# Reading the interface between a minibinder and a clostridial flavodoxin

The starting design was a 91-residue minibinder with three helices and a short C-terminal tail, set against a flavodoxin from Clostridia. All structures and binding effects described here came from computation, with no experimental measurement.

Target sequence: MKRLSVLLTGILLSLGLAGCGNAGTETATQSPAAEPTAAAAQTETAADTGGNTGTGSTLVVYYSATGNTEGVANYIAEATGGDLFELEPVEPYTDADLDWTDDNSRVTREHDDPELRDVELVADTVENWDSYDTVFIGYPIWWGIAAWPVNGFVEANDFTGKTVIPFCTSSSSDIGDSGQLLEEMAGTGTWLEGMRFRGSASESDVAEWIDGLDL

Starting binder sequence: SLRERILATAEAHLDRVEELRYEVEELGEVSPNEGAERLHEMARELRREFRELREENARRGGDPEIEALLDAAEEFVLGEMKEFHAELQDF

Computed backbone of the complex, before any changes:
């Protein structure tokens, strides 16, 4: 009964039969109150010298499709004093590209054919790579693994002598084997287990995790 | 009628989405990652079945009211699948 009522109501709204779209002010409730503003100004090293200062020992690398991973990455950078580095596909994903329900969408084709997961990045390394001894790598979970735009960074760099810490965002999916799969891909580095956060994770949640790492 | 088949197909998929939600959220018998994979497979099946229904409408002369129903019903079911998937993963 409830299911039939939902189906009929939904179809009527989709057809627009009563002028309805009770989603009227769709307005993303993505105006989350009080987003901690942080932070971008808190990376304190190198920026003034135009590059090669070597004063930061922590790099926070991330790919973010919807901004959730970026939010956590900023909290990590603030807690560690680390430098941020966003991984950017040369061809950014559009909303249509991320439609996993469409067999012809970019993300679905990439899921179905692992050879397509070699996503070209605007930059796959950073200046002063050798100066970082701790590297965080952040990503959303896609079908139980790290979103594959991070793969180009992991494959392009030598992690020997570095501590590598994966982190991920997901609504309820666990980090699972995603960090271990990246470790196998890299072939180098000392990888920690990492942490999963929801997109709503607070700055204090992230700071507490960082404190527990004893870096 | 073709209209009835469209609605029955859509209802069957909604039932499967609700069953999966119960298995993931209430019983804990299906992990969120497996739930997302099952939603992906279910969306493929839905699109295949709706493609077949569109072909049938075309064979019957291409009734534009039936085409509108096909589009609305498919969009509604996919929307429910996407809403549940967003509770599982961050795309």
């Amino acid at each position: 009964m409830k299911r039939l009522s939902v189906l009929l109501t939904g179809i009527l709204l989709s057809l627009g039969l009563a002028g309805c779209g009770n989603a009227g002010t769709e307005t993303a409730t993505q105006s989350p109150a009080a987003e901690p503003t942080a932070a971008a100004a808190q990376t304190e090293t190198a920026a003034d010298t135009g590059g090669n200062t070597g004063t930061g020992s922590t790099l926070v690398v991330y790919y973010s499709a919807t901004g959730n991973t970026e939010g956590v990455a900023n909290y990590i950078a603030e807690a560690t004093g680390g430098d941020l580095f966003e991984l950017e596909p040369v061809e950014p994903y559009t909303d249509a590209d991320l439609d996993w329900t469409d067999d012809n969408s970019r993300v679905t084709r990439e899921h179905d054919d692992p050879e397509l997961r070699d996503v070209e990045l605007v930059a796959d390394t950073v200046e002063n790579w050798d100066s970082y001894d701790t590297v965080f790598i952040g990503y959303p979970i896609w079908w139980g693994i790290a979103a594959w735009p991070v793969n180009g960074f992991v494959e392009a760099n030598d992690f020997t002598g570095k501590t590598v810490i994966p982190f991920c965002t997901s609504s309820s999916s666990d980090i699972g084997d995603s960090g271990q799969l990246l470790e196998e891909m890299a072939g180098t580095g000392t990888w920690l287990e990492g942490m999963r956060f929801r997109g709503s994770a607070s700055e204090s949640d992230v700071a507490e995790w960082i404190d527990g790492l004893d870096l | 009628s073709l209209r009835e088949r469209i609605l029955a197909t859509a209802e069957a998929h909604l039932d499967r989405v609700e069953e999966l939600r119960y298995e993931v959220e209430e019983l804990g018998e299906v992990s969120p990652n497996e739930g997302a994979e099952r939603l992906h497979e279910m969306a493929r099946e839905l699109r295949r079945e709706f493609r077949e229904l569109r072909e049938e409408n075309a064979r019957r002369g291409g009734d534009p009211e039936i085409e509108a129903l096909l589009d609305a019903a498919e969009e509604f079911v996919l929307g429910e699948m996407k809403e549940f998937h967003a509770e599982l993963q961050d795309f």

The binder's first helix and part of its third lay along the target's largely hydrophobic N-terminal helix. Its second and third helices met the target loops bearing Trp100, Thr101 and Trp143. The end of the third helix made backbone hydrogen bonds to the target's serine loop, Ser171 to Ser173, and the tail reached into a cluster of target tryptophans.

Each step made substitutions in the parent, meaning the best design up to that point, and was judged against it.

## The tail and the tryptophan cluster

Step 1 was F91M, at the binder's last residue, where Phe91 nestled among target Trp100, Val107, Trp142 and Trp143. Predicted affinity decreased, and the parent was kept. Met91 reached the same residues, so the difference probably lay in the quality of the fit: a flexible thioether offers tryptophans less flat surface than a ring does.

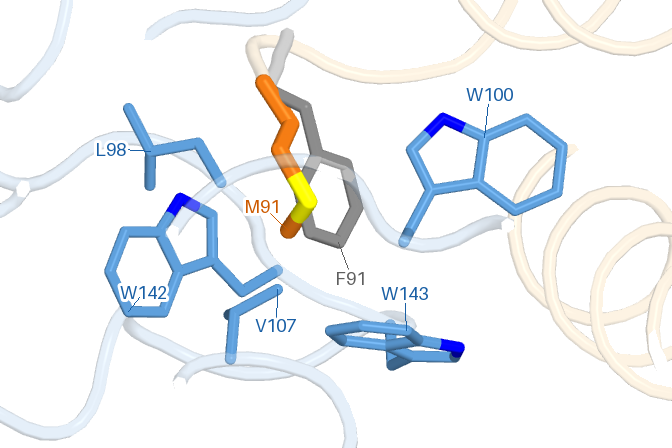
F91M among target Trp100, Val107, Trp142 and Trp143, with the old side chain in gray, the new one in orange and target residues in blue. These views use one predicted model apiece and draw its polar contacts as dashes; the description keeps to bonds found in a majority of the models.

Step 2, F91W, replaced the same phenylalanine in the same hydrophobic cluster. This design was predicted to bind more tightly and became the parent. The binder shifted, and Trp91 kept the old partners while adding target Leu98. Its side chain hydrogen-bonded to the backbone of target Ile141, and its backbone to target Thr66. The larger indole likely filled the site better, and it brought an NH donor that phenylalanine lacks.

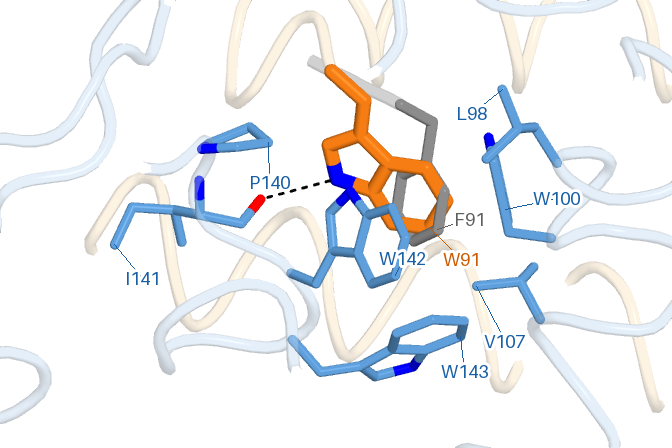
F91W with target Leu98, Trp100, Val107 and Pro140 through Trp143.

## The helices around the target's Trp100 loop

Step 3 introduced A43Y in the second helix, where Ala43 rested against target Thr101. The substitution was computed to be strongly unfavorable and was discarded. The binder could no longer be placed reliably on the target, leaving no new contacts to interpret. A plausible inference is that the helix passed too close to the loop to accommodate a tyrosine.

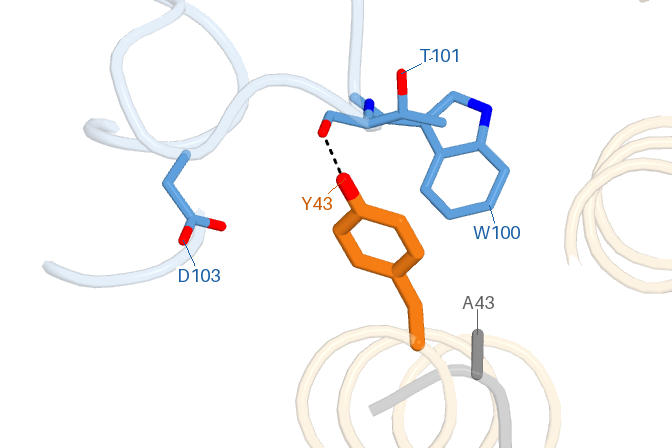
A43Y with target Trp100, Thr101 and Asp103.

In step 4, E83H changed a third-helix glutamate that had no persistent contact with the target. Predicted affinity was essentially unchanged, and Glu83 stayed. His83 found no lasting partner either, which suggests that this position had little say in the interface.

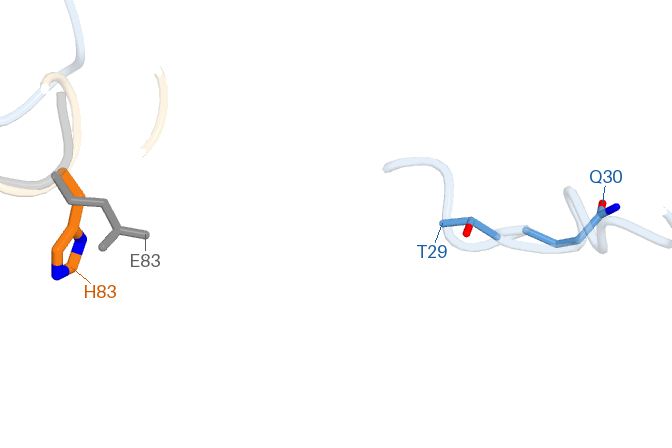
E83H with target Thr29 and Gln30.

Step 5 made H85F on the same helix, where His85 both leaned on target Trp100 and hydrogen-bonded to it. Predicted affinity increased, so the parent now carried F91W/H85F. Phe85 gave up the hydrogen bond but touched both Trp100 and Trp143 of the target. The binder also resettled, bringing its Glu37 and His40 into contact with target His111. A nonpolar ring bridging the tryptophans seems to have been worth more than the polar bond, although the repositioning may have contributed.

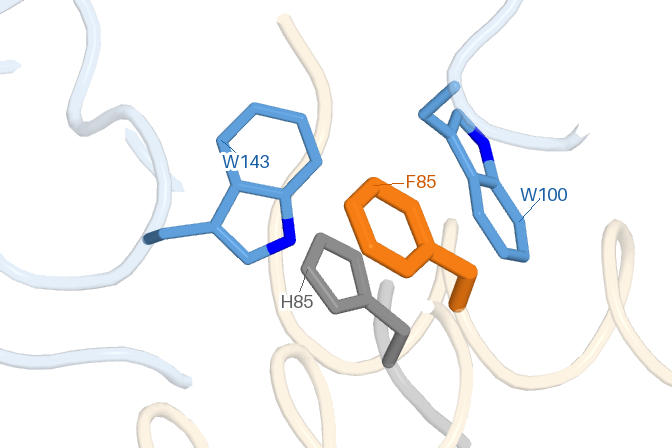
H85F beside target Trp100 and Trp143.

## The tail and the neighboring serine loop

Step 6 was W91M. In the parent, Trp91 contacted target Leu98, Trp100, Val107, Trp142 and Trp143, with hydrogen bonds to Thr66 and Ile141. The variant was predicted to bind more weakly, and tryptophan was retained. Met91 stayed in the cluster but lost Leu98 and those hydrogen bonds. Methionine had now fallen short of both phenylalanine and tryptophan, pointing to a site that rewards a broad aromatic surface.

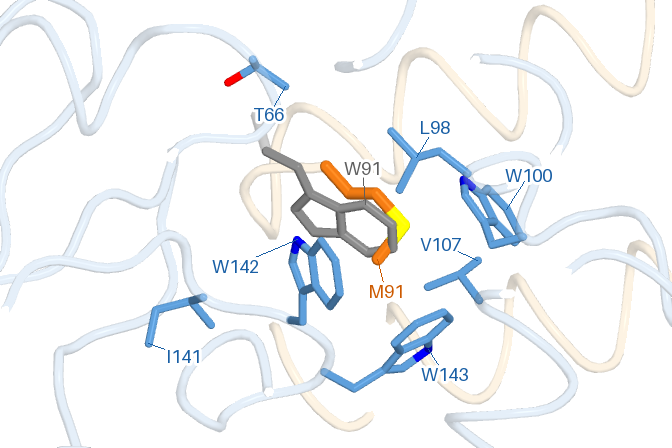
W91M with target Thr66, Leu98, Trp100, Val107 and Ile141 through Trp143.

Step 7, P32H, altered the beginning of the second helix, where Pro32 lay against target Ser172 and Ser173. It was computed to be unfavorable and was not kept. His32 formed hydrogen bonds to Ser172 but no longer touched Ser173, and binder Glu87 lost its main-chain pairing with Ser172. The new bonds may not have repaid the loss of proline's compact fit and rigidity, since polar groups must give up water to pair with each other.

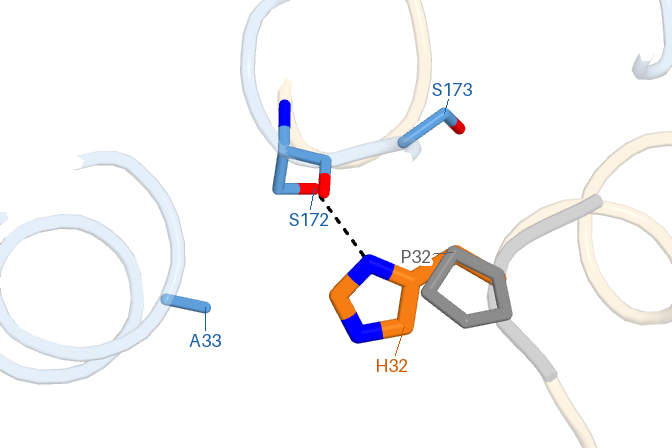
P32H with target Ala33, Ser172 and Ser173.

## The face of the second helix

Step 8 combined E37D/R47Y. Binder Glu37 had hydrogen-bonded to target His111 and lain against Trp143. Binder Arg47 had formed a salt bridge with target Asp99, hydrogen-bonded to Thr101 and touched Asp102. Predicted affinity decreased sharply, and neither substitution was retained. Asp37 only grazed target Trp143, and Tyr47 scarcely reached target Asp103. Aspartate was probably too short, and tyrosine lacked the positive charge suited to this acidic loop, but the loss cannot be apportioned between them.

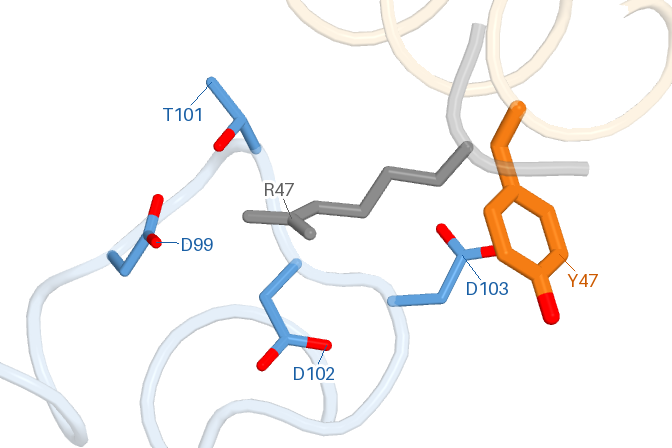
R47Y with target Asp99, Thr101, Asp102 and Asp103.

Step 9 was E25G/A43E. Glu25, in the first helix, had no regular partner on the target, while Ala43 sat against target Thr101. The pair was predicted to bind far more weakly, and the parent stood. Gly25 made no lasting contact. Glu43 touched target Trp100 and Thr101 but brought its negative charge near Asp103, and binder His40 lost contact with target His111 and Trp143. Crowding at position 43 would fit both this result and A43Y, though charge repulsion or a helix loosened by glycine could also have mattered.

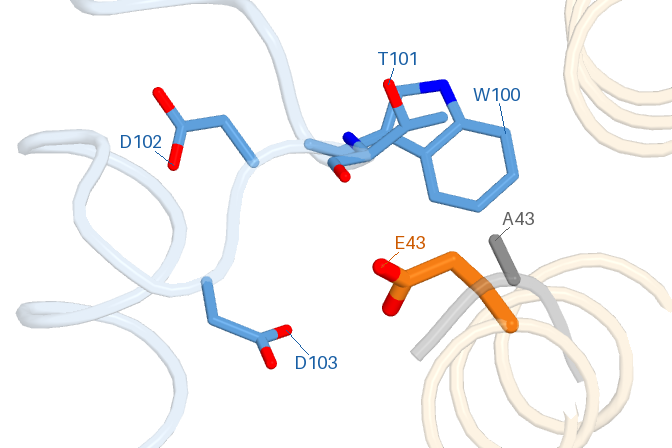
A43E with target Trp100, Thr101, Asp102 and Asp103.

In step 10, E37Q neutralized the glutamate that engaged target His111 and Trp143. The substitution was computed to be roughly neutral, so Glu37 remained. Gln37 still lay against Trp143 and hydrogen-bonded to its backbone instead of to His111. The charge therefore appeared dispensable when length and polarity were preserved.

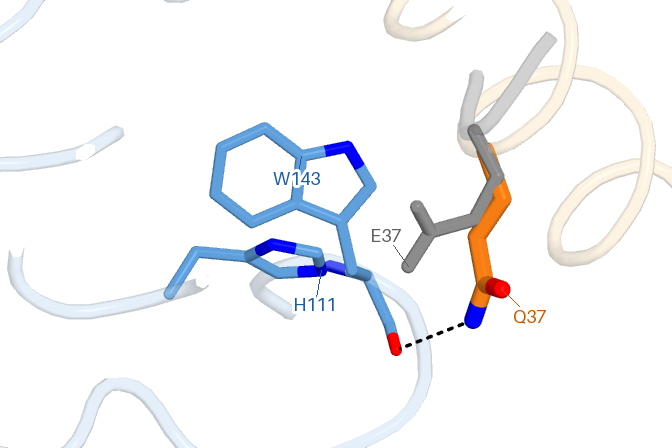
E37Q beside target His111 and Trp143.

Step 11, N33A, replaced an asparagine that touched target Gly144 and hydrogen-bonded to Ser173. Predicted affinity decreased greatly, and Asn33 was kept. Ala33 lost the bond and only brushed Gly144, while several contacts elsewhere rearranged. A short polar side chain here probably helped seat the helix between the two target loops, a job a methyl group could not do.

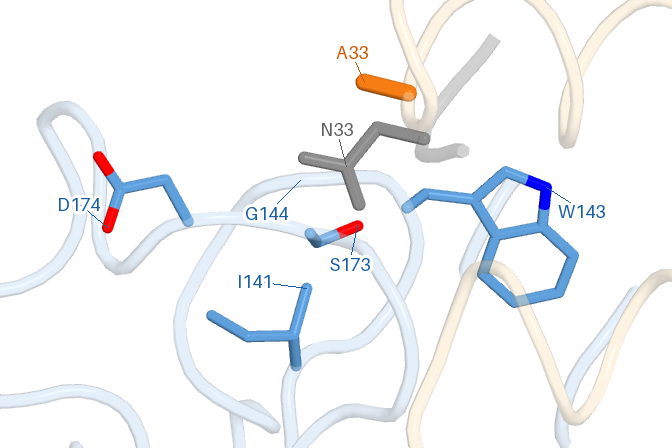
N33A with target Ile141, Trp143, Gly144, Ser173 and Asp174.

Step 12 paired E25F/H40I. Binder Glu25 still had no consistent contact, whereas His40 touched target Trp100, Thr108, His111 and Trp143. The combination was computed to be favorable, and both substitutions joined the parent. Phe25 made only glancing contact with target Ser172, and Ile40 kept the histidine's partners except Thr108. Elsewhere, binder Glu18 gained a salt bridge to target Arg3, while binder Arg47 lost the one to target Asp99. A nonpolar residue at position 40 may have suited the flanking tryptophans better, but neither substitution was tested alone, so the credit belongs to the pair.

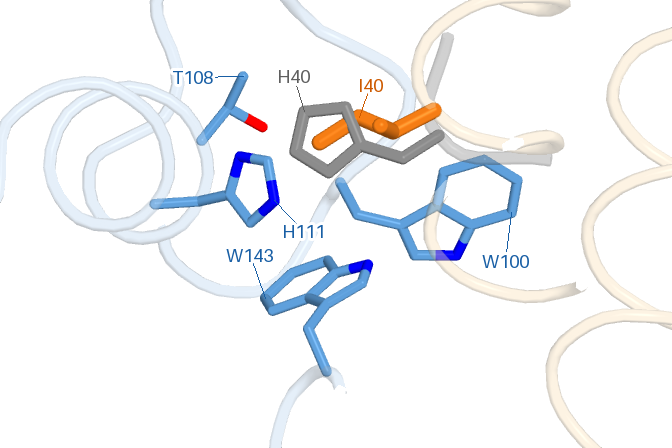
H40I among target Trp100, Thr108, His111 and Trp143.

## The target's N-terminal helix and central loops

Step 13 placed A68E in the third helix, where Ala68 only skimmed target Leu15. Predicted affinity stayed about level, and the parent was unchanged. Glu68 had the same marginal contact, suggesting that this edge of the interface left room for a charge to remain in water.

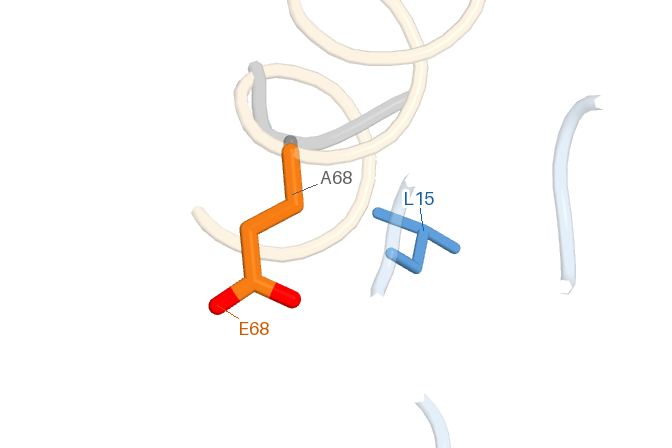
A68E near target Leu15.

Step 14 made N33D, at the asparagine that contacted target Gly144 and Ser173. The variant was predicted to bind about as tightly as the parent and was not adopted. Asp33 preserved both the Gly144 contact and the Ser173 hydrogen bond. Set beside N33A, this implies that the side chain's shape and hydrogen bonding mattered more than whether it was neutral or acidic.

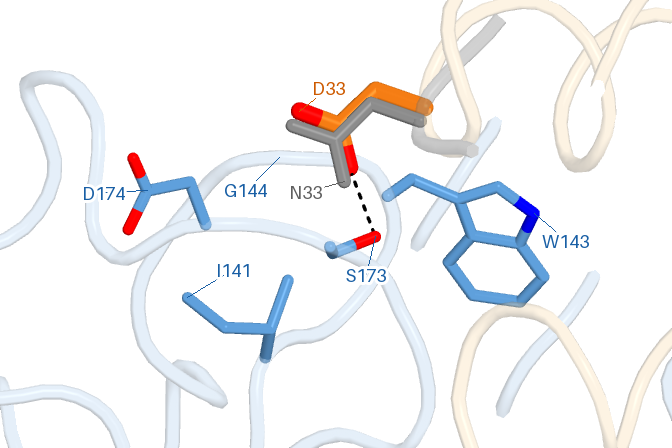
N33D with target Ile141, Trp143, Gly144, Ser173 and Asp174.

Step 15 was I40L/E87Q. Binder Ile40 sat among target Trp100, His111 and Trp143, and binder Glu87 used its backbone to bond to target Ser172. There was no appreciable change in predicted affinity, and neither substitution was carried forward. Leu40 kept the same neighbors, while the Gln87 backbone bonded to target Ser171 as well as Ser172. Both exchanges were probably conservative enough to be tolerated, though opposing effects could have canceled.

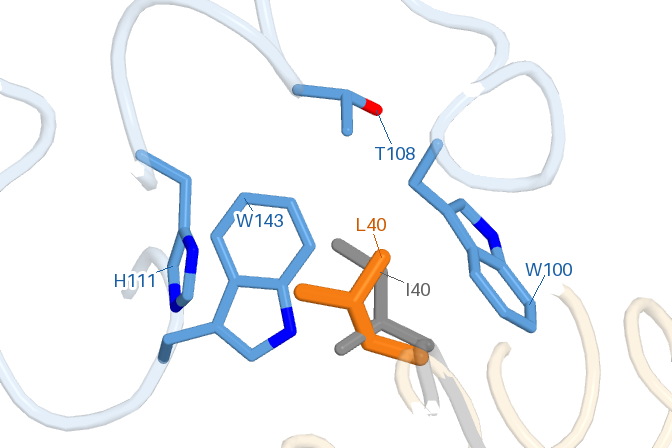
I40L among target Trp100, Thr108, His111 and Trp143.

Step 16, D15K, reversed the charge of a first-helix aspartate that formed a salt bridge with target Arg3. The effect was computed to be about neutral, and Asp15 stayed. Lys15 lost the bridge and only just reached target Leu4, while binder Arg21 came near the like-charged Arg3. These contacts do not readily explain the indifference; perhaps an exposed salt bridge contributed little in water.

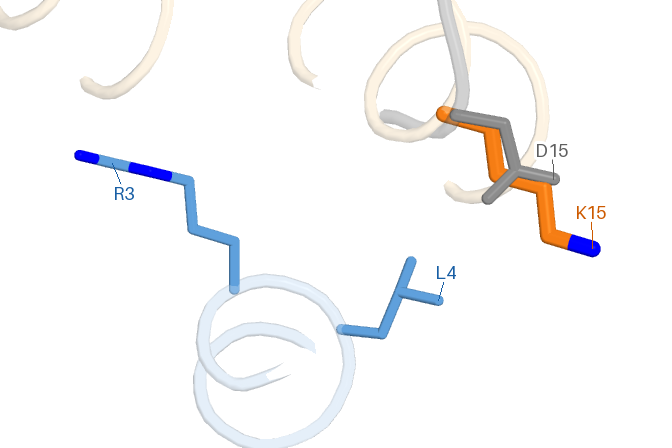
D15K with target Arg3 and Leu4.

## The whole interface

The best design was the parent established in step 12, carrying E25F/H40I/H85F/F91W. It was predicted to bind much more tightly than the starting design, and its interface was modeled with confidence.

Final binder sequence: SLRERILATAEAHLDRVEELRYEVFELGEVSPNEGAERLIEMARELRREFRELREENARRGGDPEIEALLDAAEEFVLGEMKEFFAELQDW

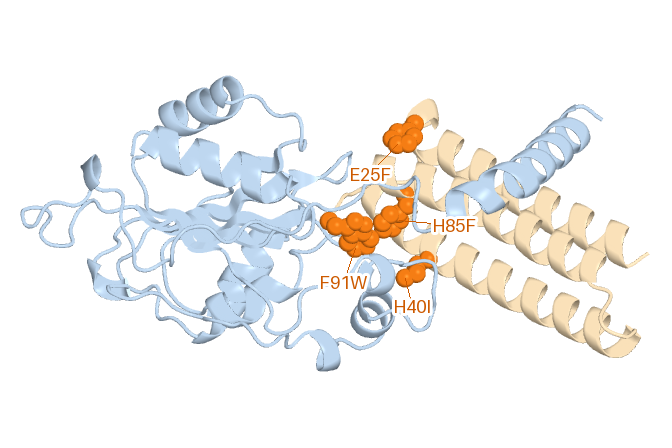
The final complex, with the target in pale blue, the binder in pale orange and the E25F/H40I/H85F/F91W side chains as orange spheres.

The predictions favored a binder that surrounds target Trp100 and Trp143 with hydrophobic side chains. That meant a large aromatic at binder position 91, with tryptophan the best tried, and phenylalanine at 85. Isoleucine or leucine appeared suitable at 40, though both were seen only alongside binder Phe25.

Around this center, the predictions favored compact or well-matched polar binder residues: proline at 32, alanine at 43, and asparagine or aspartate at 33 to bond with target Ser173. Glutamate or glutamine served at 37, and arginine at 47 seemed worth keeping against the target's Thr101 loop, although it was changed only as part of a pair. Binder residues 86 to 88 held the serine loop through their backbone, while positions 15, 68 and 83 tolerated the charge changes tried.

The predictions argued against methionine at 91, histidine at 32, alanine at 33, bulk and possibly negative charge at 43, and shortening residue 37 while replacing Arg47.